Researcher: The target is the MORF/ORRM1/DAG-like MORF domain-containing protein from Eucalyptus grandis.

Target sequence: MHWLVVMEGPEGDPTRDEIIDTYIKTVAQVVKSEEKARSKIYTVDTEPYYFAFGVNVFPKLAFKLAGLPRVRWVVVDAYLPLRKGCGAWKL

Starting minibinder sequence: MKERTFDSYEEAIEFAMEVAGTDFRVIRPEGATEEEIRELFSAGPGYPPRTREIKAVLIVDGKKAKIIYPEQ

Modeller: All structures and outcomes here are computed predictions, not measurements.

Researcher: The first mutant has methionine in place of Arg52, in a binder loop. How does it fare?

Modeller: It is predicted to be harmless, with no gain, so the starting design remains the parent. Arg52 rests against the target's Tyr79, which methionine only grazes, and the binder's Pro49 loses contact with the target's Tyr50. Neither contact seems to contribute much.

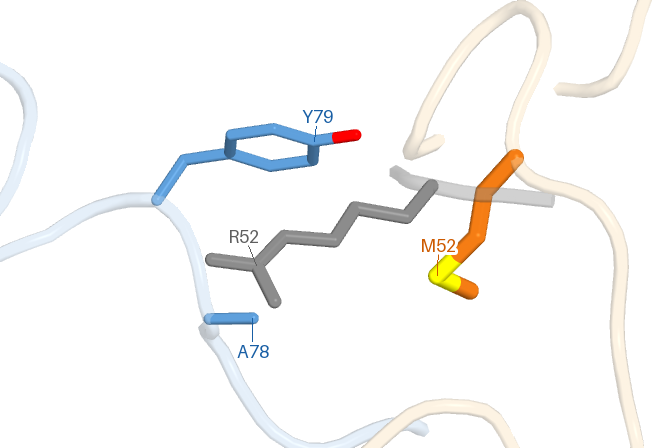
Methionine in place of Arg52 near the target's Ala78 and Tyr79, with the old side chain gray, the new one orange and target residues blue. Here and below, any dashes link polar atoms that lie close in one sampled model; some don't hold up in repeat predictions, and the text doesn't count them.

Researcher: What about lysine in place of Arg28, in the loop after the binder's second strand?

Modeller: The ranking hardly moves, and the parent stays. Arg28 lies against the target's Gly67 and Pro69 and hydrogen bonds to the backbone of Leu68, Pro69 and Val71. Lysine keeps all of this except the bond to Pro69. Either long, positive side chain can donate hydrogen bonds to backbone carbonyls, which probably explains the tolerance.

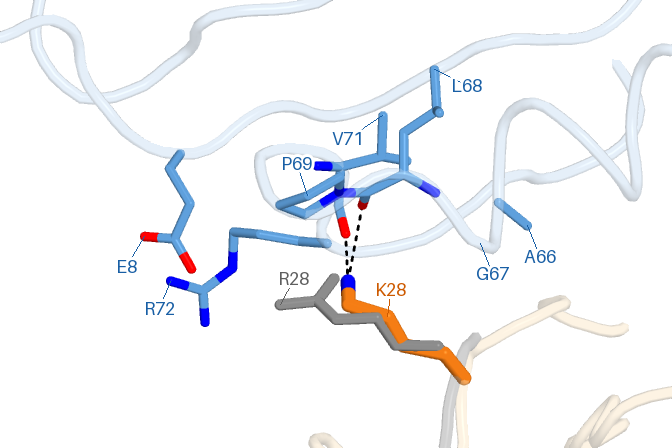
Lysine in place of Arg28, beside the target's Gly67, Leu68, Pro69 and Val71.

Researcher: And asparagine in place of Ile27 on the second strand, with arginine in place of Leu58 on the third?

Modeller: The pair is strongly disfavored by the calculation and is dropped. In the parent, Ile27 meets the target's Trp73 and Leu58 meets its Phe63. The mutant cannot be placed reliably, so its contacts are unknown. Losing nonpolar cover for those aromatic rings is a plausible cause, but the effects of the two mutations cannot be separated.

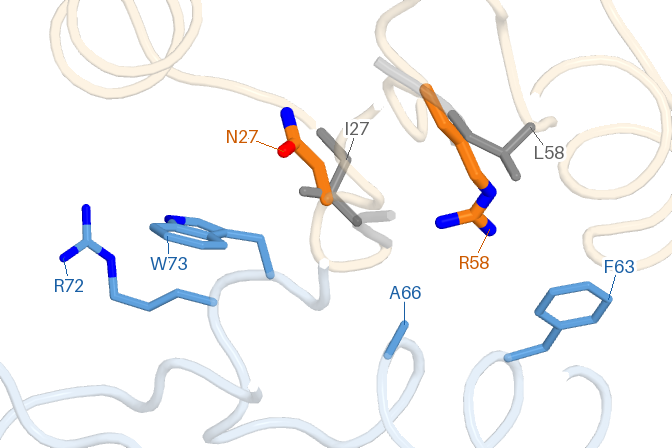
Asparagine in place of Ile27 and arginine in place of Leu58, with the target's Phe63 and Trp73.

Researcher: What does alanine in place of Pro49 do in the binder's long loop?

Modeller: The modelled interaction is essentially unchanged, so proline stays. Pro49 leans on the target's Tyr50, while alanine only brushes that residue and Tyr79. This proline contact again looks dispensable.

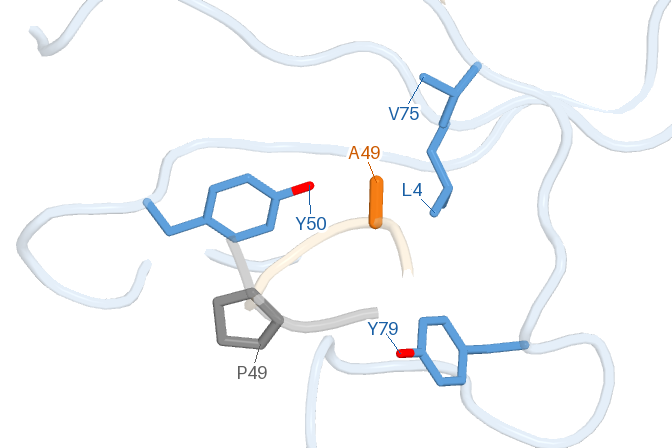
Alanine in place of Pro49 near the target's Tyr50 and Tyr79, with the old binder overlaid on the new pose.

Researcher: Next is valine in place of Phe24 on the second strand, together with lysine in place of Arg50 in the long loop.

Modeller: That mutant ranks lower and is set aside. Phe24 normally sits against the target's Trp3 and Val76, whereas Arg50 only skims its Leu4, Asp77 and Tyr79. The prediction gives no trustworthy arrangement for the mutant. Valine may be too short to replace the ring, though lysine could share the blame.

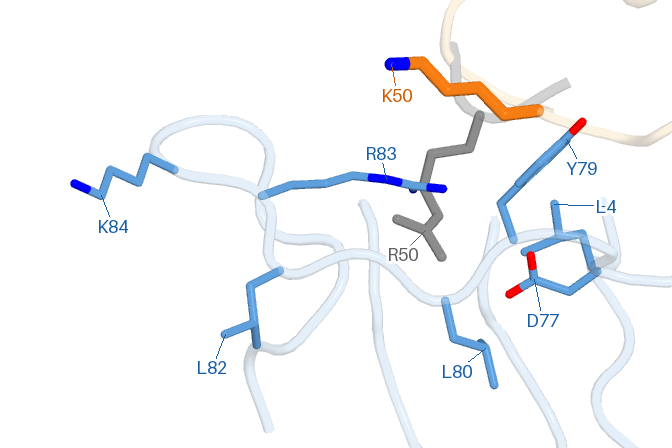
Lysine in place of Arg50, near the target's Leu4, Asp77 and Tyr79.

Researcher: Staying on that strand, what about valine in place of Arg25?

Modeller: It is predicted to be helpful, and this mutant becomes the parent. Valine touches the same target residues as arginine, Trp73 and Val75. Elsewhere, the binder's Pro45 gains contact with the target's Trp73 and its Val60 with the target's Ala66, while Pro49 and Arg52 lose their tyrosine partners. Valine favors strand geometry and suits nonpolar neighbors, so it may steady the binder strand that pairs with the target.

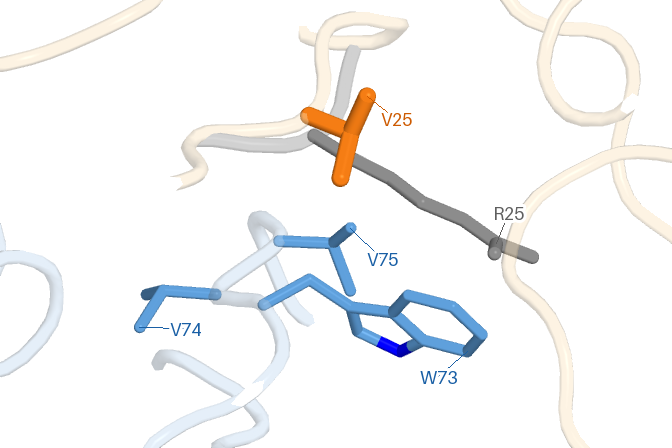
Valine in place of Arg25, alongside the target's Trp73, Val74 and Val75.

Researcher: How does lysine in place of Arg28 behave now that Val25 is present?

Modeller: It is again predicted to be harmless, and is not carried forward. Lysine keeps the hydrogen bonds to the backbone of the target's Leu68 and Val71 and gives up the one to Pro69. The binder's Met17, Pro48 and Val60 also lose contact with the target's Met1, Tyr50 and Ala66, respectively, at no apparent cost.

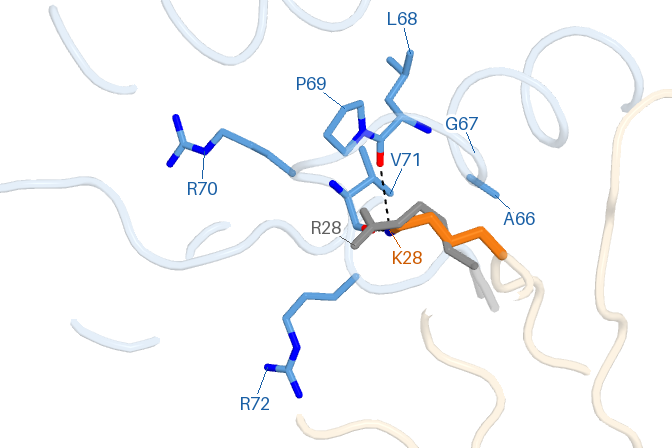
Lysine in place of Arg28, with the target's residues from Ala66 to Arg72.

Researcher: And glutamate in place of Arg28?

Modeller: The modelled interaction gets much weaker, so arginine stays. No dependable pose emerges to compare with arginine's hold on the target's loop. Glutamate is negative and cannot donate hydrogen bonds to the carbonyls there. Since lysine is tolerated, the likely requirement is a positive hydrogen bond donor.

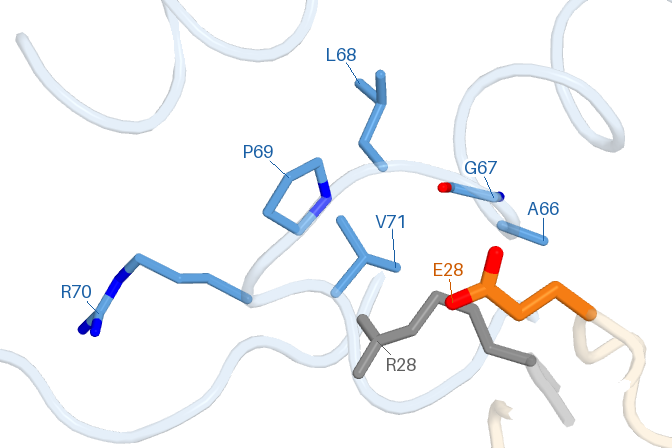
Glutamate in place of Arg28, near the target's Leu68, Pro69 and Val71.

Researcher: What happens with phenylalanine in place of Ile13 in the first helix, plus lysine in place of Pro48 in the long loop?

Modeller: This mutant ranks higher, and both mutations join Val25 in the parent. Ile13 contacts the target's Pro59 and Phe63, and phenylalanine adds Met1 and Trp3, although the binder's Met17 lets go of Met1. Lys48 keeps proline's contact with the target's Tyr50 and forms a salt bridge with its Asp45. Fuller nonpolar packing, the charge pair or both could be responsible.

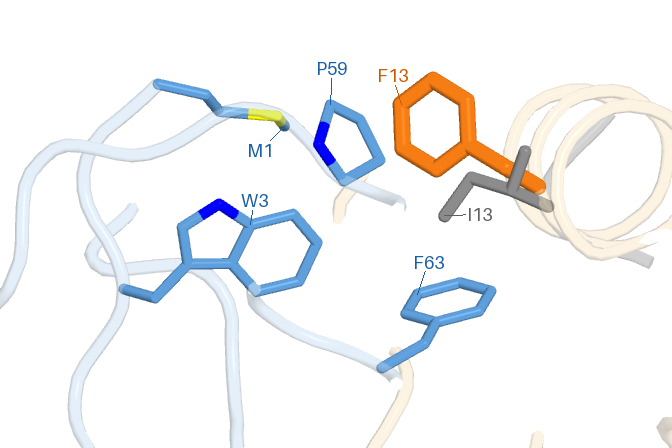
Phenylalanine in place of Ile13, among the target's Met1, Trp3, Pro59 and Phe63.

Researcher: What about tryptophan in place of Phe13?

Modeller: It is disfavored by the calculation, and phenylalanine stays. Tryptophan keeps the target's Trp3 and Phe63 but trades Met1 and Pro59 for Ala62, and the binder shifts. Its Tyr9, Glu10 and Thr22 make new contacts, while its Phe24, Val26 and Arg28 come away from the target's Trp3, Phe63 and Gly67, respectively. The larger ring seems to fit only by disturbing the second strand.

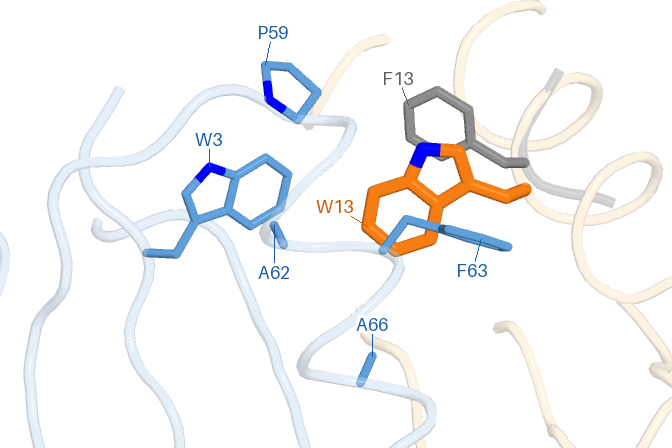
Tryptophan in place of Phe13 near the target's Trp3, Ala62 and Phe63, with the old binder overlaid on the new pose.

Researcher: How about arginine in place of Gly31, in the loop after the second strand?

Modeller: The modelled interaction gets stronger, and Arg31 enters the parent. Glycine has no consistent partner. Arginine forms a salt bridge with the target's Glu8, lies along its Arg72 and hydrogen bonds to that residue's backbone. These gains apparently outweigh having two positive charges close together, as well as the contacts lost between the binder's Tyr47 and the target's Asp45 and between the binder's Arg52 and the target's Ala78.

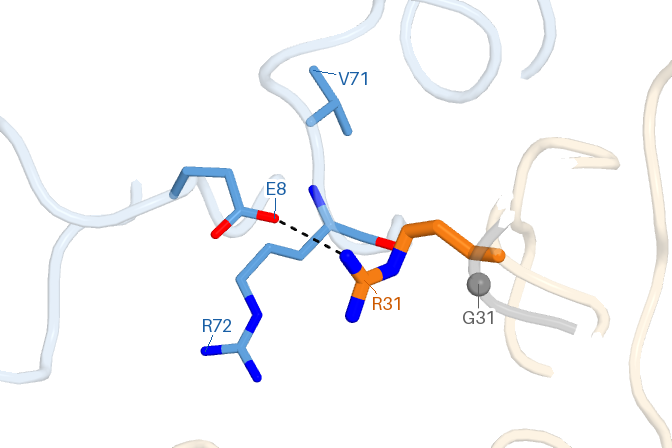
Arginine in place of Gly31, with the target's Glu8, Val71 and Arg72.

Researcher: Does glutamine in place of Pro45, in the long loop, change anything?

Modeller: It ranks about level with the parent, which is retained. Pro45 sits against the target's Trp73 and hydrogen bonds to it through the backbone. Glutamine makes only a glancing contact, and the binder's Tyr47 also leaves Trp73. Perhaps the binder's Val25 and Ile27 already cover that ring well enough.

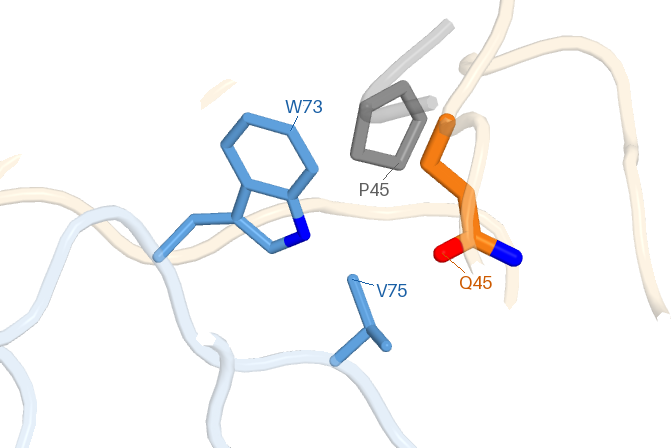
Glutamine in place of Pro45, beside the target's Trp73 and Val75.

Researcher: Back in the first helix, what does arginine in place of Phe13 do?

Modeller: It is predicted to be harmful and is not kept. Arginine still reaches the target's Pro59 and Phe63 but misses Met1 and Trp3. The binder's Phe24, Val25 and Val60 lose the target's Val76, Val75 and Ala66, respectively, though Tyr47 regains its packing against the target's Asp45. A charge in this nonpolar patch is probably costly and may loosen the surrounding interface.

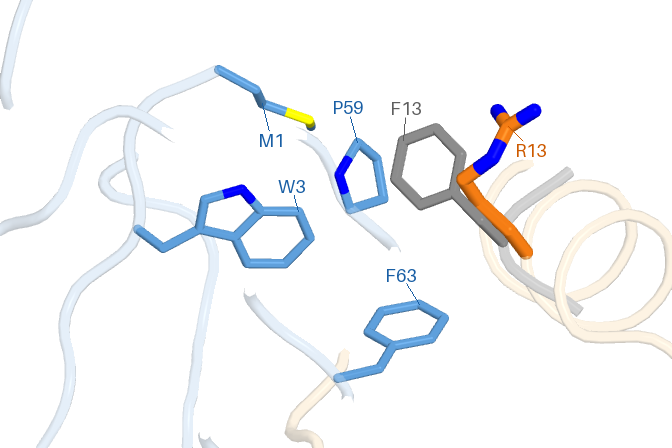
Arginine in place of Phe13, with the target's Met1, Trp3, Pro59 and Phe63.

Researcher: And leucine in place of Phe13, combined with leucine in place of Pro45?

Modeller: The calculation has no clear preference, so the parent stands. Leu13 touches the target's Pro59 and Phe63 without reaching Met1 or Trp3, and Leu45 stays against its Trp73 without the hydrogen bond. In the long loop, Pro49 gains the target's Tyr79, while Tyr47 and Lys48 slip off its Val6 and Tyr50. An aromatic ring at position 13 may therefore be optional, unless Leu45 is making up for its loss.

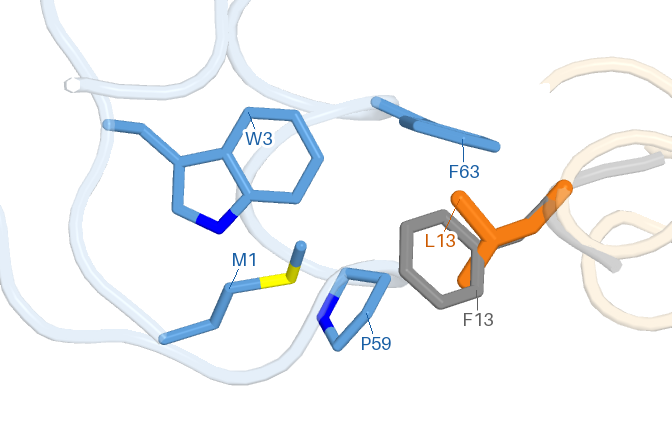
Leucine in place of Phe13, with the target's Met1, Trp3, Pro59 and Phe63.

Researcher: On the second strand, how does tyrosine in place of Phe24 compare?

Modeller: It is predicted to be harmless but offers no advantage, so Phe24 remains. Tyrosine meets the same target residues, Trp3 and Val76, and the binder's Met17 returns to the target's Met1. The shared six-membered ring presumably does the work, with room to spare for the hydroxyl.

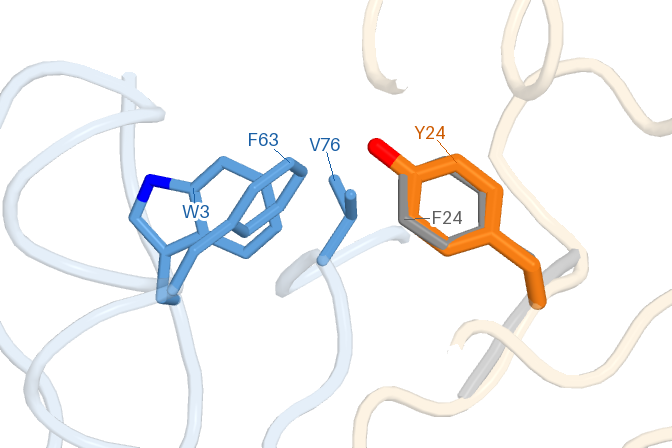
Tyrosine in place of Phe24, near the target's Trp3, Phe63 and Val76.

Researcher: And histidine in place of Phe24?

Modeller: That one ranks lower and is dropped. Histidine makes only faint contact with the target's Trp3 and the stretch from Val74 to Val76. The binder's Val60 loses the target's Ala66, while its Pro49 picks up the target's Tyr79. Given that tyrosine is tolerated, histidine's smaller, more polar ring probably fills this site too poorly.

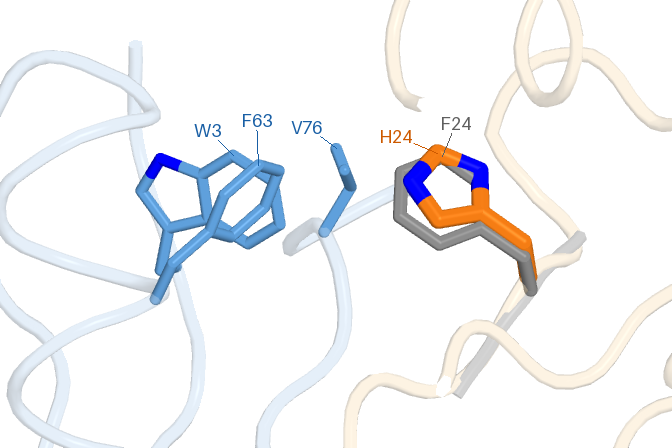
Histidine in place of Phe24, near the target's Trp3, Phe63 and Val76.

Researcher: What if arginine in place of Phe13 comes with lysine in place of Arg50?

Modeller: Together they are predicted to be very harmful, and neither is kept. Arg13 again lacks the target's Met1 and Trp3, and the binder's Val60 leaves the target's Ala66. Where Arg50 only grazes the target's Tyr79, Lys50 rests against the target's Tyr50 and hydrogen bonds to it. The drop exceeds that for Arg13 alone, suggesting that lysine adds a cost here, but its contacts do not explain why.

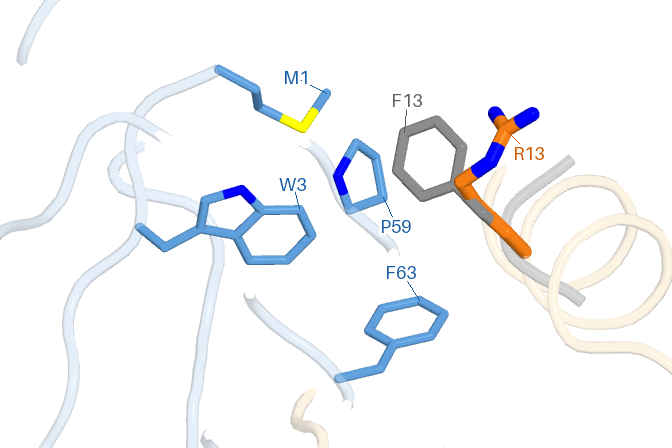
Arginine in place of Phe13, among the target's Met1, Trp3, Pro59 and Phe63.

Researcher: What about methionine in place of Phe13, with histidine in place of Arg31?

Modeller: The mutant ranks far lower, leaving the parent unchanged. Met13 keeps the target's Trp3, Pro59 and Phe63 and loses Met1. His31 still touches the target's Arg72, but has neither the hydrogen bond to its backbone nor the salt bridge with Glu8. Losing those polar links would fit the earlier benefit of Arg31, although methionine may also contribute.

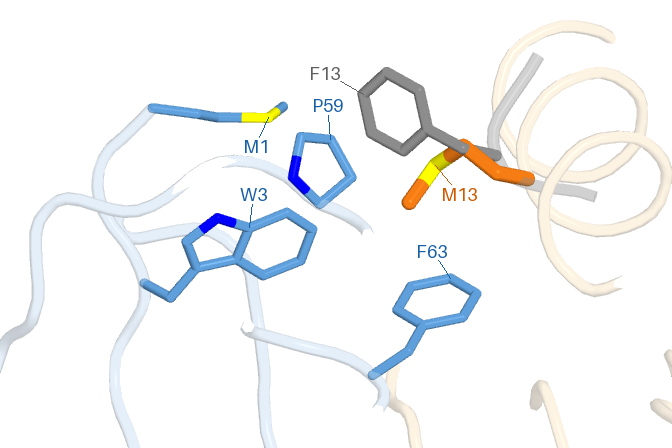
Methionine in place of Phe13, with the target's Met1, Trp3, Pro59 and Phe63.

Researcher: How does asparagine in place of Val26, within the second strand, fare?

Modeller: The modelled interaction gets far weaker, and valine stays. Val26 nestles against the target's Phe63, Ala66 and Val74 and pairs backbone to backbone with Val74. Asparagine keeps that pairing and even adds a hydrogen bond to the Val74 backbone, but it loses Ala66, as does the binder's Val60. The binder's Lys48 also leaves the target's Asp45 and Tyr50 for Leu4, near the positive Arg83. The extra bond probably cannot repay the cost of burying an amide among nonpolar side chains.

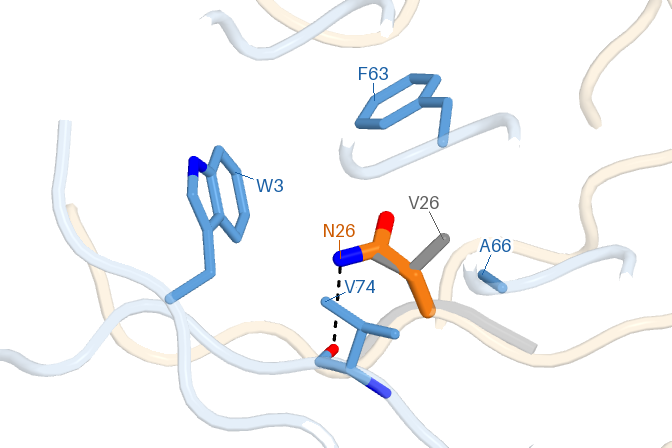
Asparagine in place of Val26, with the target's Trp3, Phe63, Ala66 and Val74.

Researcher: Which design ranks highest overall?

Modeller: The parent carrying Phe13, Val25, Arg31 and Lys48. It ranks far higher than the start, and its interface is predicted with confidence.

Final sequence: MKERTFDSYEEAFEFAMEVAGTDFVVIRPERATEEEIRELFSAGPGYKPRTREIKAVLIVDGKKAKIIYPEQ

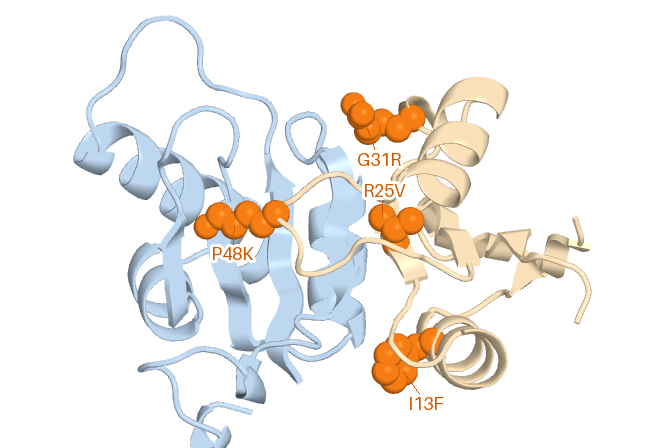
The whole final complex, with the target pale blue, the binder pale orange and the side chains that differ from the start as orange spheres.

Researcher: So what does this target want from a binder?

Modeller: The predictions favor a nonpolar binder strand paired with the target's backbone at Val74. On that strand they favor phenylalanine or tyrosine at 24 against the target's Trp3 and Val76, and valine at 25 and 26, with Ile27 beside the target's Trp73. The binder's Tyr9, Phe13, Leu58 and Val60 gather around the target's Phe63. Position 13 appears to suit a nonpolar side chain smaller than tryptophan.

Around this core, the predictions favor positive side chains: arginine or lysine at 28 for the target's backbone from Leu68 to Val71, and arginine at 31 for its Glu8. Lys48 pairs with the target's Asp45, though its gain is seen only together with Phe13. Binder positions 45, 49 and 52 tolerate the mutations tried.

The calculation disfavors arginine or tryptophan at 13, histidine at 24, asparagine at 26, glutamate at 28, and polar side chains at 27 and 58 together.